# Study Guide: Antibody Mutations Against a Desulfitobacterium Transcriptional Regulator

The target is an ATP-dependent transcriptional regulator from Desulfitobacterium.

Target sequence: MNFPADQNRGIQSLTYREKEVLRLRVKGYSSKKIAAVLTIEITTVRTHLKHIHSKLGVSSQTKLIQFVHKMHI

Starting antibody, VH and VL, each chain numbered sequentially: VH: EVQLLESGPGLVKPSQTLSLTCTVSGGSVSDEDYEWSWIRQHPGKGLEWIGYIYDDGTTRYNPSLKSRVAMSVDTSKNQFSLTLSSVTAADTAVYYCARSNIYHEISIIWGQGTLVTVSS VL: DIQMTQSPSSLSASVGDRVTIACRASQSISNKLNWYQQKPGKAPKLLIYAAKNLQSGVPSRFSGSGSGTDFTLTISSVRPEDFATYFCQQRKAMPLTFGQGTKVDIK

Predicted starting complex, target first:
């Protein structure tokens, strides 16, 4: 499992909206369902996910879920 | 291990509709992490991005082709498709389907390409 | 649309030569540039992503440099298998656009 050098700082760099998207994604929500729940465009959800993956240094949804589980979020 | 294969008629008459299908094996078109793309290459020339489609059917098209292009996904057949209407000789090209990961550019996979000729 | 302009359009090189290909974007694309190699009858093959990063399995004689608008692909010592056409592609903005290609021929 590959993480950036400081995993706590990665999460602290997320915006409030990015944290909302992350929380729903970890619960197993699809991008379409996240868009519906947050009342935003699906393209905005995909942009948030792209930023989340970049900021946390994780390259797949599976690694994203594993990262969050290690951080007990 | 994921492979993409283009299929469809190699010859189309002017003013008709060009239709192509990309069959995916070793992976799934239902995977929301990917953009399922069509790209074409004109004879002896460069590459032109046509558009992509997501698993949920949402699309982005090249504005230069938007009025003539449509894409679809058939999850039951594990395929995605392209139509281009009102073709002319300028639409003669090798057509590629491709898959790219939304989050990671290094996972792009190309099909082998199929030549479509528009001729009377 | 962001136009991508490659130079030169073609060049001739001998085995062992250093080859340099330029790609210019009509506006800043940060580091969102890919380089592809294409041999006749084949699909393009990704060489370099994000301007400077070598794709897995690509020989170290290939390198990329630049950011913003000006980018360079370099082959430090050309080998027989490197005679091909090379394309740059920007991935900053839709529509995704490619350079017109640079054909590298044997001298």
């Amino acid at each position: 499992m590959n993480f950036p050098a400081d995993q706590n700082r990665g999460i602290q760099s997320l915006t409030y909206r990015e944290k909302e998207v992350l929380r729903l994604r970890v619960k197993g929500y699809s991008s379409k369902k996240i868009a519906a729940v947050l009342t935003i465009e699906i393209t905005t959800v995909r942009t948030h996910l792209k930023h989340i993956h970049s900021k946390l240094g994780v390259s797949s949804q599976t690694k994203l879920i594993q990262f969050v589980h290690k951080m007990h979020i | 291990e994921v492979q993409l294969l283009e299929s469809g008629p190699g010859l189309v008459k002017p003013s008709q509709t060009l239709s192509l299908t990309c069959t995916v094996s070793g992976g799934s078109v239902s995977d929301e992490d990917y953009e399922w793309s069509w790209i074409r290459q004109h004879p002896g020339k460069g590459l032109e991005w046509i558009g992509y489609i997501y698993d949920d059917g949402t699309t982005r098209y090249n504005p230069s082709l938007k009025s003539r292009v449509a894409m679809s996904v058939d999850t039951s057949k594990n395929q995605f498709s392209l139509t281009l209407s009102s073709v002319t000789a300028a639409d003669t090209a090798v057509y590629y389907c491709a898959r790219s990961n939304i989050y990671h550019e290094i996972s792009i996979i190309w099909g082998q390409g199929t030549l479509v000729t528009v001729s009377s | 649309d962001i136009q991508m302009t490659q130079s030169p359009s073609s060049l001739s090189a001998s085995v062992g030569d250093r080859v340099t290909i330029a790609c210019r974007a009509s506006q800043s694309i940060s580091n969102k540039l890919n380089w592809y190699q294409q041999k006749p009858g084949k699909a393009p093959k990704l060489l370099i992503y994000a301007a400077k990063n070598l794709q897995s399995g690509v020989p170290s004689r290939f390198s990329g440099s630049g950011s913003g608008t000006d980018f360079t692909l370099t082959i430090s010592s050309v080998r027989p298998e490197d005679f091909a056409t090379y394309f740059c592609q920007q991935r900053k903005a839709m529509p995704l656009t490619f350079g017109q290609g640079t054909k590298v021929d044997i001298k």

Every structure and every effect on binding described here was computed, by scoring interfaces in a structure prediction model, and none was measured in a laboratory.

## Design 1

Q: Assume VH Glu32Met were introduced into the starting design. Is binding to the target predicted to drop?

A: Yes, it's predicted to drop, so the starting design remains the best design so far. VH Glu32 sits in CDR-H1, where it forms a salt bridge with target Arg25, packs against target Ser30 and Ser31, and hydrogen-bonds to the backbone of Ser31. With Met32 the model gives no reliable placement, so no new contacts can be read. A likely reason for the drop is that methionine has no charge to offer the arginine.

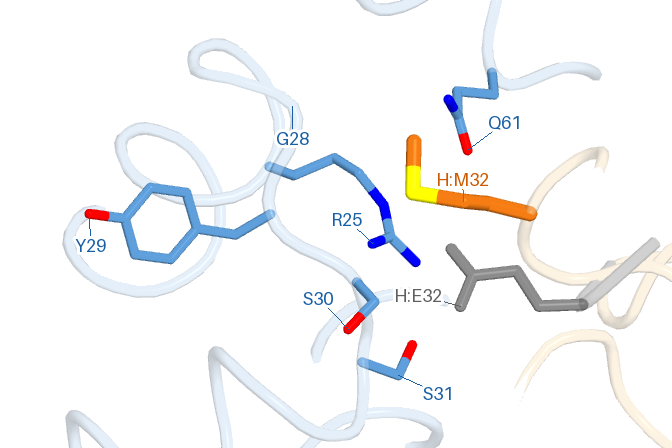
Close-up of VH Glu32Met, with the old side chain in gray, the new one in orange and target residues including Arg25, Ser30 and Ser31 in blue. Dashes in these pictures mark polar contacts in a single prediction; the discussion ignores those that don't recur across predictions.

## Design 2

Q: Explain whether the VH Asp33Ser/Tyr54Phe/Asp56Ser variant gains or loses affinity for the target compared with the best design so far.

A: It is predicted to lose affinity, and the starting design stays in place. Asp33, in CDR-H1, only skims target Arg25 and Gln61. In CDR-H2, Tyr54 packs on target Arg46 and Asp56 forms a salt bridge with that same arginine. The variant's pose is too uncertain to show what replaces these contacts. Losing the negative charge at position 56 may contribute, since serine cannot pair with arginine in that way, but three mutations arrive together and none can be singled out.

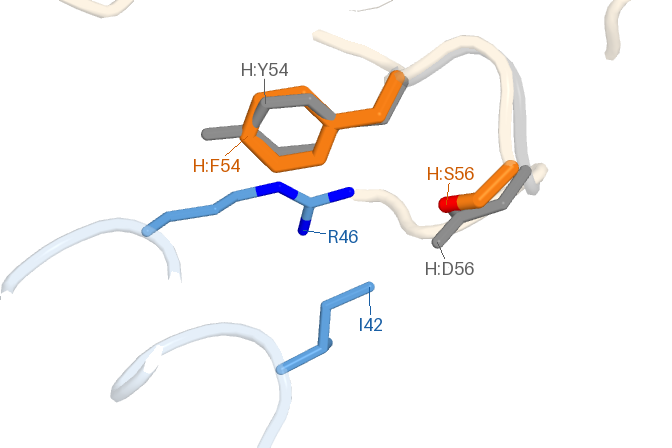
Close-up of VH Asp56Ser and Tyr54Phe, laid onto the earlier design's pose, with target Ile42 and Arg46.

## Design 3

Q: Is the VH Glu32Tyr/Tyr54Gln/Tyr103Met variant worth synthesizing if my goal is tighter binding?

A: No, it probably binds worse, according to the prediction, and the starting design is kept. Three contact residues change at once. Glu32 gives up its salt bridge with target Arg25, and Tyr54 its packing on target Arg46. Tyr103, in CDR-H3, hydrogen-bonds to Arg25 and packs on target Leu49, Lys50 and His53. The new side chains have no trustworthy placement. Tyrosine at 32 is large but uncharged, which may matter beside an arginine, though the blame cannot be divided among the three.

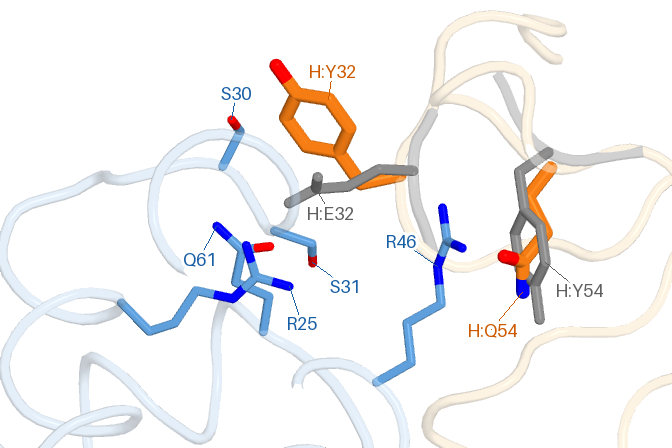
Close-up of VH Glu32Tyr and Tyr54Gln, laid onto the earlier design's pose, with target residues including Arg25, Ser31 and Arg46.

## Design 4

Q: Would you please tell me where the VH Thr58Gln/Arg60Lys/Ile102Gln variant stands relative to the best design so far in terms of binding the target?

A: Ahead of it, by prediction, so all three mutations are carried forward. The direct changes look modest. In CDR-H2, Thr58 gives up a hydrogen bond to target Arg46, while Gln58 lies only loosely near Ile42, Thr43 and Arg46. Position 60 has no lasting target contact before or after. In CDR-H3, Gln102 merely grazes Arg46 and Lys50. The gains appear elsewhere: VH Asp33 now packs on target Ser60 and hydrogen-bonds to the backbone of Gln61, and VH Asn101 hydrogen-bonds to the backbone of Ser59. Tyr103 loses its hydrogen bond to Arg25. The contacts do not show which mutation brings the improvement.

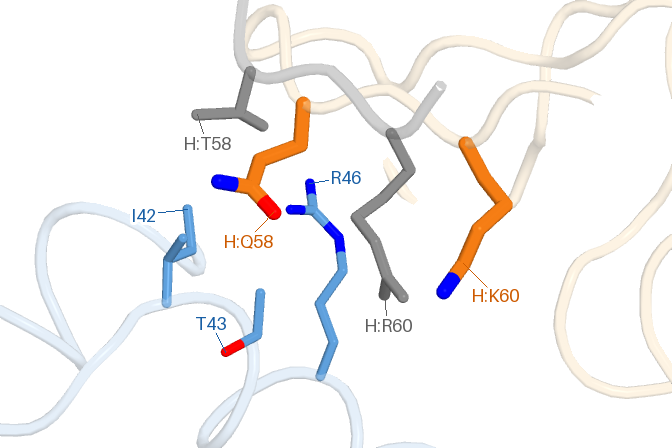
Close-up of VH Thr58Gln and Arg60Lys with target Ile42, Thr43 and Arg46.

## Design 5

Q: Assume VL Asn53Thr were introduced into the best design so far. Is binding to the target predicted to drop?

A: No, it's predicted to stay level, and the mutation is not carried forward. VL residue 53 belongs to CDR-L2 and makes no lasting contact with the target as either asparagine or threonine. Swapping one small polar side chain for another, away from the target, plausibly leaves the interface as it was.

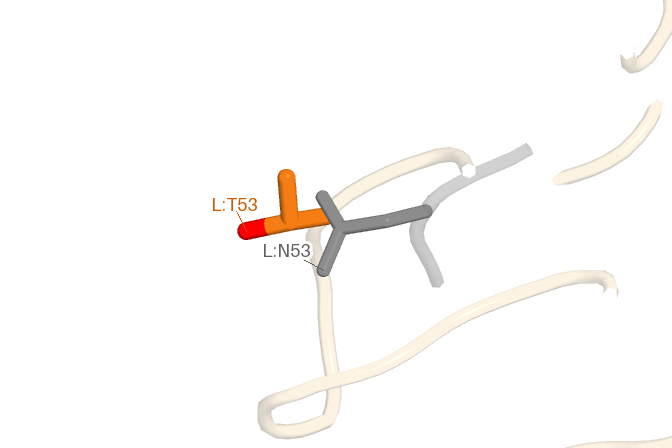
Close-up of VL Asn53Thr, with no target residue near enough to be drawn.

## Design 6

Q: Explain whether the VH Glu105Asp variant gains or loses affinity for the target compared with the best design so far.

A: It is predicted to gain affinity, and Asp105 joins the best design so far. In CDR-H3, Glu105 has no steady target contact, whereas Asp105 forms a salt bridge with target Lys50. Both residues are acidic, so the shorter side chain presumably suits this spot better. Other contacts shift too: VH Glu35 also forms a salt bridge with Lys50, and Gln58 now packs on target Thr43 and Arg46, while Tyr103 stops packing on Lys50.

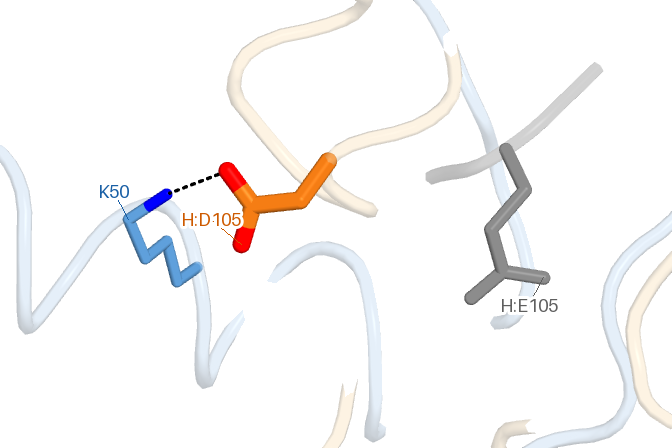
Close-up of VH Glu105Asp with target Lys50, the old binder laid onto the new pose.

## Design 7

Q: Is the VH His104Leu variant worth synthesizing if my goal is tighter binding?

A: No, it probably binds worse, as modelled, and His104 is retained. This CDR-H3 histidine packs on target Phe3, His53 and Ser59 and hydrogen-bonds to the backbone of Val58. Leu104 still packs on His53 and Ser59, and adds Ser54, but it leaves Phe3 and cannot make a side-chain hydrogen bond. That lost polarity is a plausible cause. Contacts from CDR-H1 disappear as well: Glu32's hydrogen bond to Ser31, and Asp33's contacts with Ser60 and the Gln61 backbone.

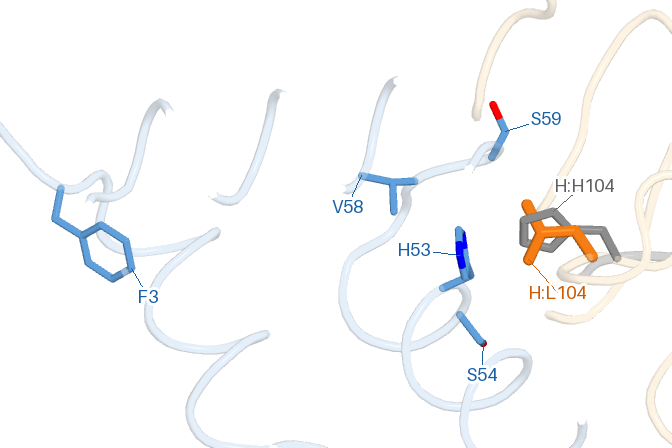
Close-up of VH His104Leu with target residues including Phe3, His53, Val58 and Ser59.

## Design 8

Q: Would you please tell me where the VH Asp56Asn/Tyr103Leu/Ile108Leu variant stands relative to the best design so far in terms of binding the target?

A: Far behind it, by prediction, so nothing is carried forward. Before the change, Asp56 holds a salt bridge with target Arg46. Tyr103 hydrogen-bonds to target Arg25 and packs on Leu49, His53, Ser59 and Ser60, and Ile108, also in CDR-H3, packs on Met1. The model cannot place the variant with confidence. Leucine at 103 has neither an aromatic ring nor a polar group, which may hurt, but this design alone cannot separate the three effects.

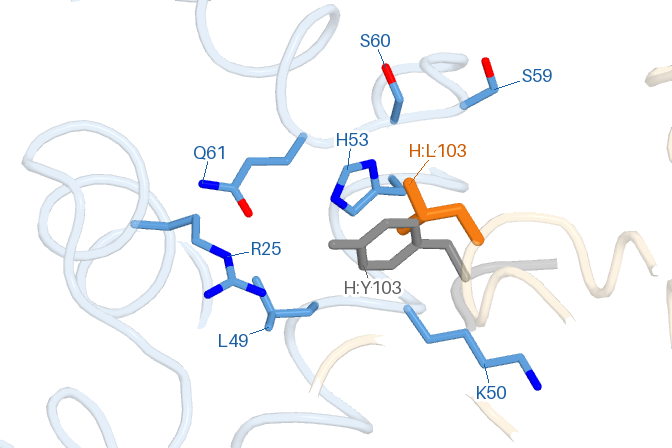
Close-up of VH Tyr103Leu with target residues including Arg25, Leu49, His53, Ser59 and Ser60.

## Design 9

Q: Assume VH Asp56Asn alone were introduced into the best design so far. Is binding to the target predicted to drop?

A: Yes, it's predicted to drop by a large margin, and Asp56 stays. Asparagine is close to aspartate in size but carries no charge. The salt bridge with target Arg46 goes, leaving Asn56 just brushing Ile42 and Arg46. The neighboring VH Asp55 picks up a salt bridge with Arg46, and Glu32 packs on Ser31, yet neither makes up the loss. Asp33 also loses its contacts with Ser60 and the Gln61 backbone, and Gln58 its packing on Arg46. The missing charge at 56 is the likeliest root of the drop.

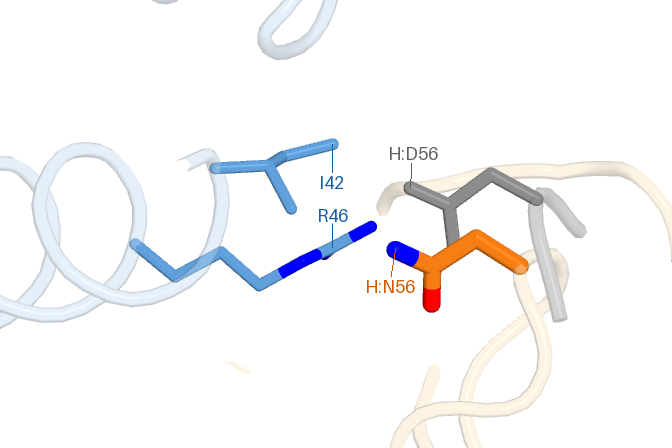
Close-up of VH Asp56Asn with target Ile42 and Arg46.

## Design 10

Q: Explain whether the VH Glu32Trp/Tyr103Phe/His104Met variant gains or loses affinity for the target compared with the best design so far.

A: It is predicted to lose a great deal of affinity, and the best design so far is unchanged. Glu32 brings a salt bridge with target Arg25, packing on Arg25 and Ser30, and hydrogen bonds to Ser31. Tyr103 hydrogen-bonds to Arg25 and packs on four more target residues, while His104 touches Phe3, His53, Ser59 and the Val58 backbone. The variant has no dependable pose. All three replacements are less polar or uncharged, which may suit this arginine-bearing surface poorly, but their shares cannot be told apart here.

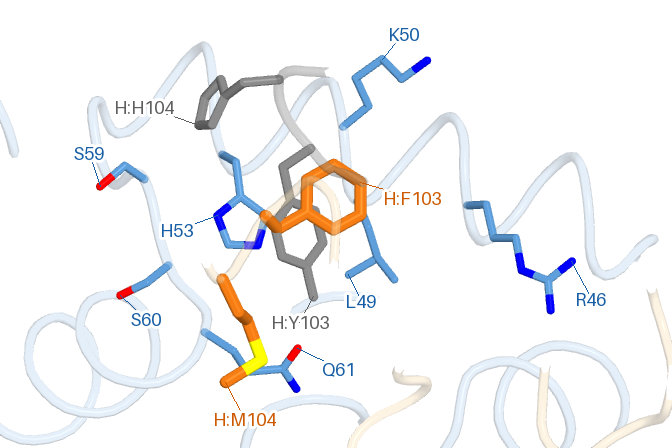
Close-up of VH Tyr103Phe and His104Met with target residues including Leu49, His53, Ser59 and Ser60.

## Design 11

Q: Is the VH Tyr103Phe variant, with no other mutation, worth synthesizing if my goal is tighter binding?

A: No, it probably binds much worse, on the model's estimate, and Tyr103 is kept. Phenylalanine retains the ring but lacks tyrosine's hydroxyl group. Phe103 still packs on target Leu49 and His53, but the hydrogen bond to Arg25 and the packing on Ser59 and Ser60 are gone. Asp33 turns to a salt bridge with Arg25, giving up its contacts with Ser60 and the Gln61 backbone, and Glu32 loses its hydrogen bond to Ser31. The hydroxyl therefore seems to matter a good deal, beyond the ring itself.

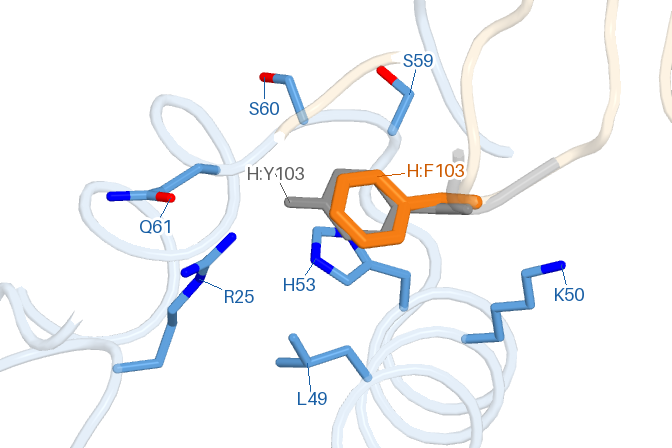
Close-up of VH Tyr103Phe with target residues including Arg25, Leu49, His53, Ser59 and Ser60.

## Design 12

Q: Would you please tell me where the VH Glu35Tyr variant stands relative to the best design so far in terms of binding the target?

A: Far ahead of it, by prediction, so Tyr35 is carried forward. Glu35, at the end of CDR-H1, forms a salt bridge with target Lys50, and Tyr35 makes no steady target contact at all. On contacts alone one would expect a loss, so they do not explain this large gain. The lesson is that a salt bridge is not automatically worth keeping, and that a residue can matter without touching the target.

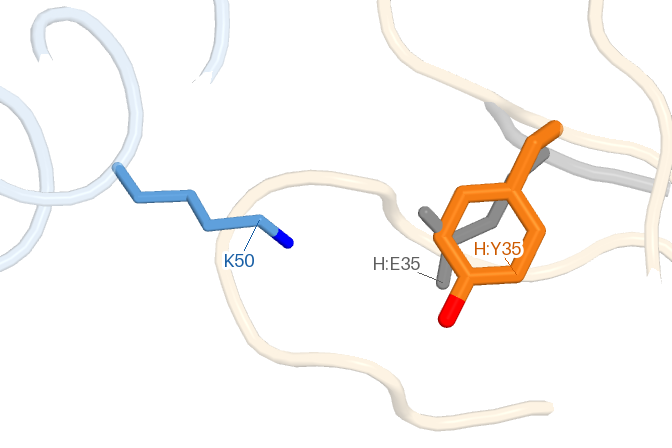
Close-up of VH Glu35Tyr with target Lys50.

## Design 13

Q: Assume VH Asp105Ala were introduced into the best design so far. Is binding to the target predicted to drop?

A: Yes, it's predicted to drop, and Asp105 remains. Its salt bridge with target Lys50 vanishes, and Ala105 makes no steady contact in its place. The hydrogen bond from the backbone of VH Gln102 to Lys50 is lost too. Alanine is small and uncharged, so it has nothing to offer the lysine, which probably accounts for the drop.

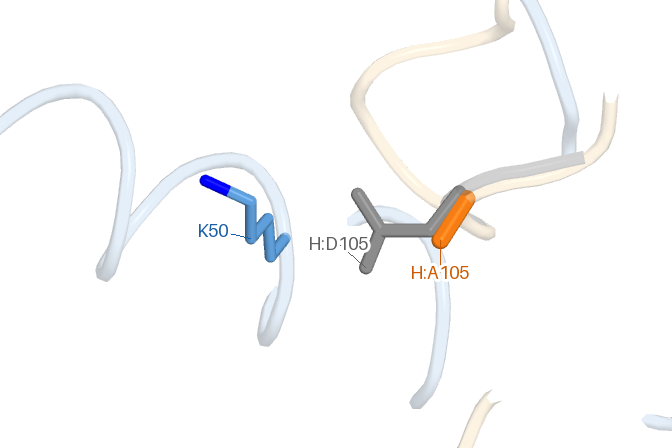
Close-up of VH Asp105Ala with target Lys50.

## Design 14

Q: Explain whether the VH Asp33Glu variant gains or loses affinity for the target compared with the best design so far.

A: Neither; affinity is predicted to be about the same, and Asp33 stays. Glu33 is slightly longer but keeps the negative charge, and it also keeps both contacts: packing on target Ser60 and a hydrogen bond to the backbone of Gln61. Around it, VL Asn53 gains a hydrogen bond to the backbone of Asn2. Glu32 loses its packing on Arg25, Asn101 its bond to the Ser59 backbone, and Gln102 its backbone bond to Lys50. These shifts seem to carry little net cost.

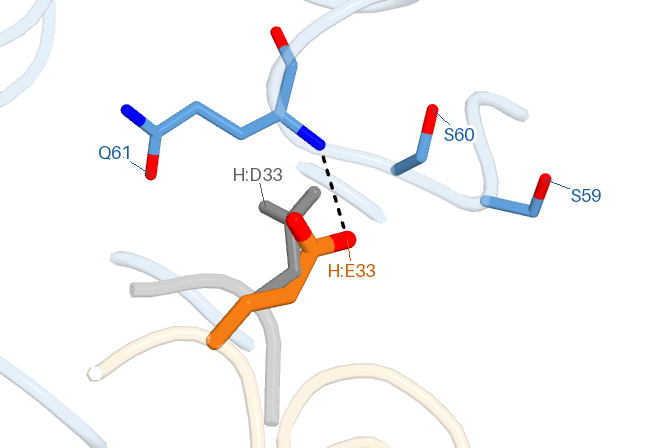
Close-up of VH Asp33Glu with target Ser59, Ser60 and Gln61.

## Design 15

Q: Is the VH His104Thr variant worth synthesizing if my goal is tighter binding?

A: Probably not; predicted binding looks unchanged, and His104 is kept. In the current best design His104 packs on target Phe3 and Ser59, while Thr104 only grazes Ser59. Also lost are the packing of VH Ile106 on Phe3 and of Ile108 on Met1, and the Gln102 backbone bond to Lys50. The contacts do not explain why so many losses cost so little. Threonine, unlike the leucine tried earlier, is polar, which may help.

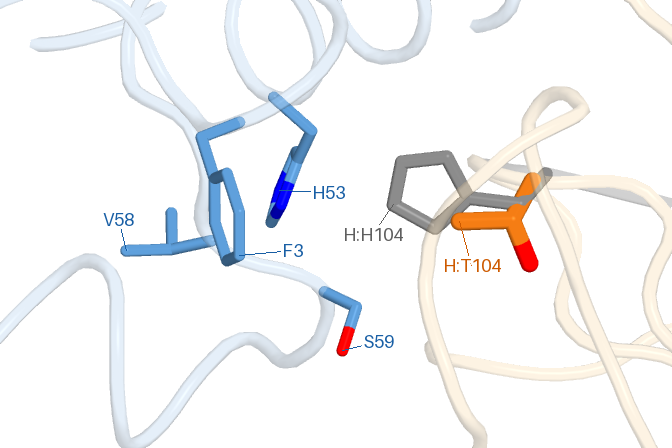
Close-up of VH His104Thr with target Phe3, His53, Val58 and Ser59.

## Design 16

Q: Would you please tell me where the VH His104Thr/VH Ile108Val/VL Gln55Glu variant stands relative to the best design so far in terms of binding the target?

A: Far behind it, by prediction, and none of the three is carried forward. Thr104 again just grazes target Ser59. Val108 no longer packs on Met1 as Ile108 does, and Glu55, in CDR-L2, loses a faint contact with Met1. VL Tyr49 stops packing on Asn2, Ile106 leaves Phe3, and Gln102 loses its backbone bond to Lys50. Since His104Thr alone is about level, the added loss presumably comes from Ile108Val, Gln55Glu or the combination; which one remains open.

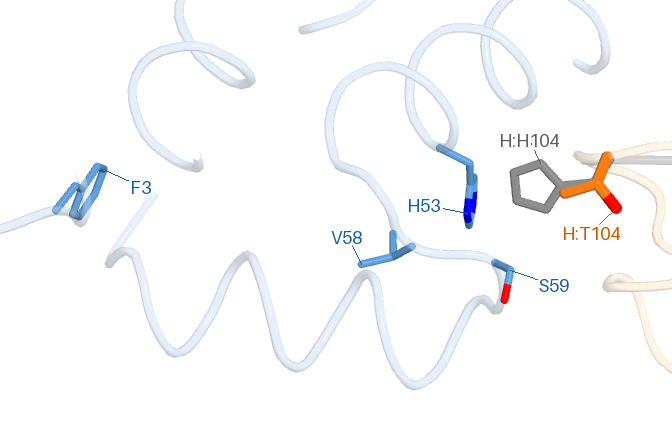
Close-up of VH His104Thr in this variant with target Phe3, His53, Val58 and Ser59.

## Design 17

Q: Assume VH Gln58Leu were introduced into the best design so far. Is binding to the target predicted to drop?

A: No, it's predicted to stay level, and Gln58 is retained. Gln58 packs on target Thr43 and Arg46 and hydrogen-bonds to Arg46, whereas Leu58 sits only loosely near Ile42, Thr43 and Arg46. The hydrogen bond apparently adds little here, perhaps because Asp56 already pairs with the same arginine.

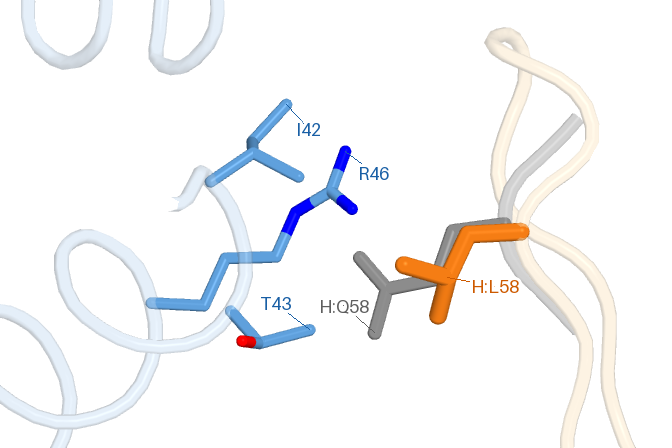
Close-up of VH Gln58Leu with target Ile42, Thr43 and Arg46.

## The best design overall

The best design is the one reached with Glu35Tyr. It carries VH Glu35Tyr/Thr58Gln/Arg60Lys/Ile102Gln/Glu105Asp, leaves VL unchanged, and is predicted to bind far better than the starting design.

Final sequence: VH: EVQLLESGPGLVKPSQTLSLTCTVSGGSVSDEDYYWSWIRQHPGKGLEWIGYIYDDGQTKYNPSLKSRVAMSVDTSKNQFSLTLSSVTAADTAVYYCARSNQYHDISIIWGQGTLVTVSS VL: DIQMTQSPSSLSASVGDRVTIACRASQSISNKLNWYQQKPGKAPKLLIYAAKNLQSGVPSRFSGSGSGTDFTLTISSVRPEDFATYFCQQRKAMPLTFGQGTKVDIK

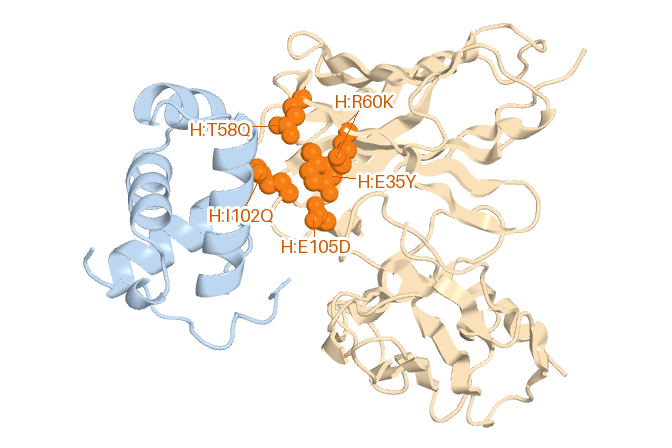
The whole final complex, with the target in pale blue, the binder in pale orange and the side chains that differ from the start as orange spheres.

## What this target wants from a binder

The predictions favor acidic side chains in VH facing the target's basic residues. Asp56 opposite Arg46 has the clearest support, since the neutral Asn56 costs a great deal on its own. Glu32 opposite Arg25 is backed by the single change to methionine, and the tyrosine and tryptophan variants agree, though other mutations came with them. At 105, aspartate opposite Lys50 is favored over both glutamate and alanine.

Tyr103 should stay tyrosine: removing only its hydroxyl is predicted to be very costly, and the combined designs with methionine or leucine there also fare worse. Position 35 favors tyrosine over glutamate, for reasons the contacts do not reveal.

Some positions look forgiving. Asp33 tolerates glutamate, Gln58 tolerates leucine, and VL Asn53 tolerates threonine. His104 accepts threonine, but leucine was unfavorable in an earlier background. Near target Met1 and Phe3, the final design uses the greasy side chains of VH Ile106 and Ile108 together with VL Tyr49. Keeping them seems prudent, although no mutation there was tested alone.

What to avoid, then, is neutralizing the acids at 32, 56 and 105 or trimming Tyr103. Nor should contacts simply be counted, because the largest predicted gain came from giving up a salt bridge.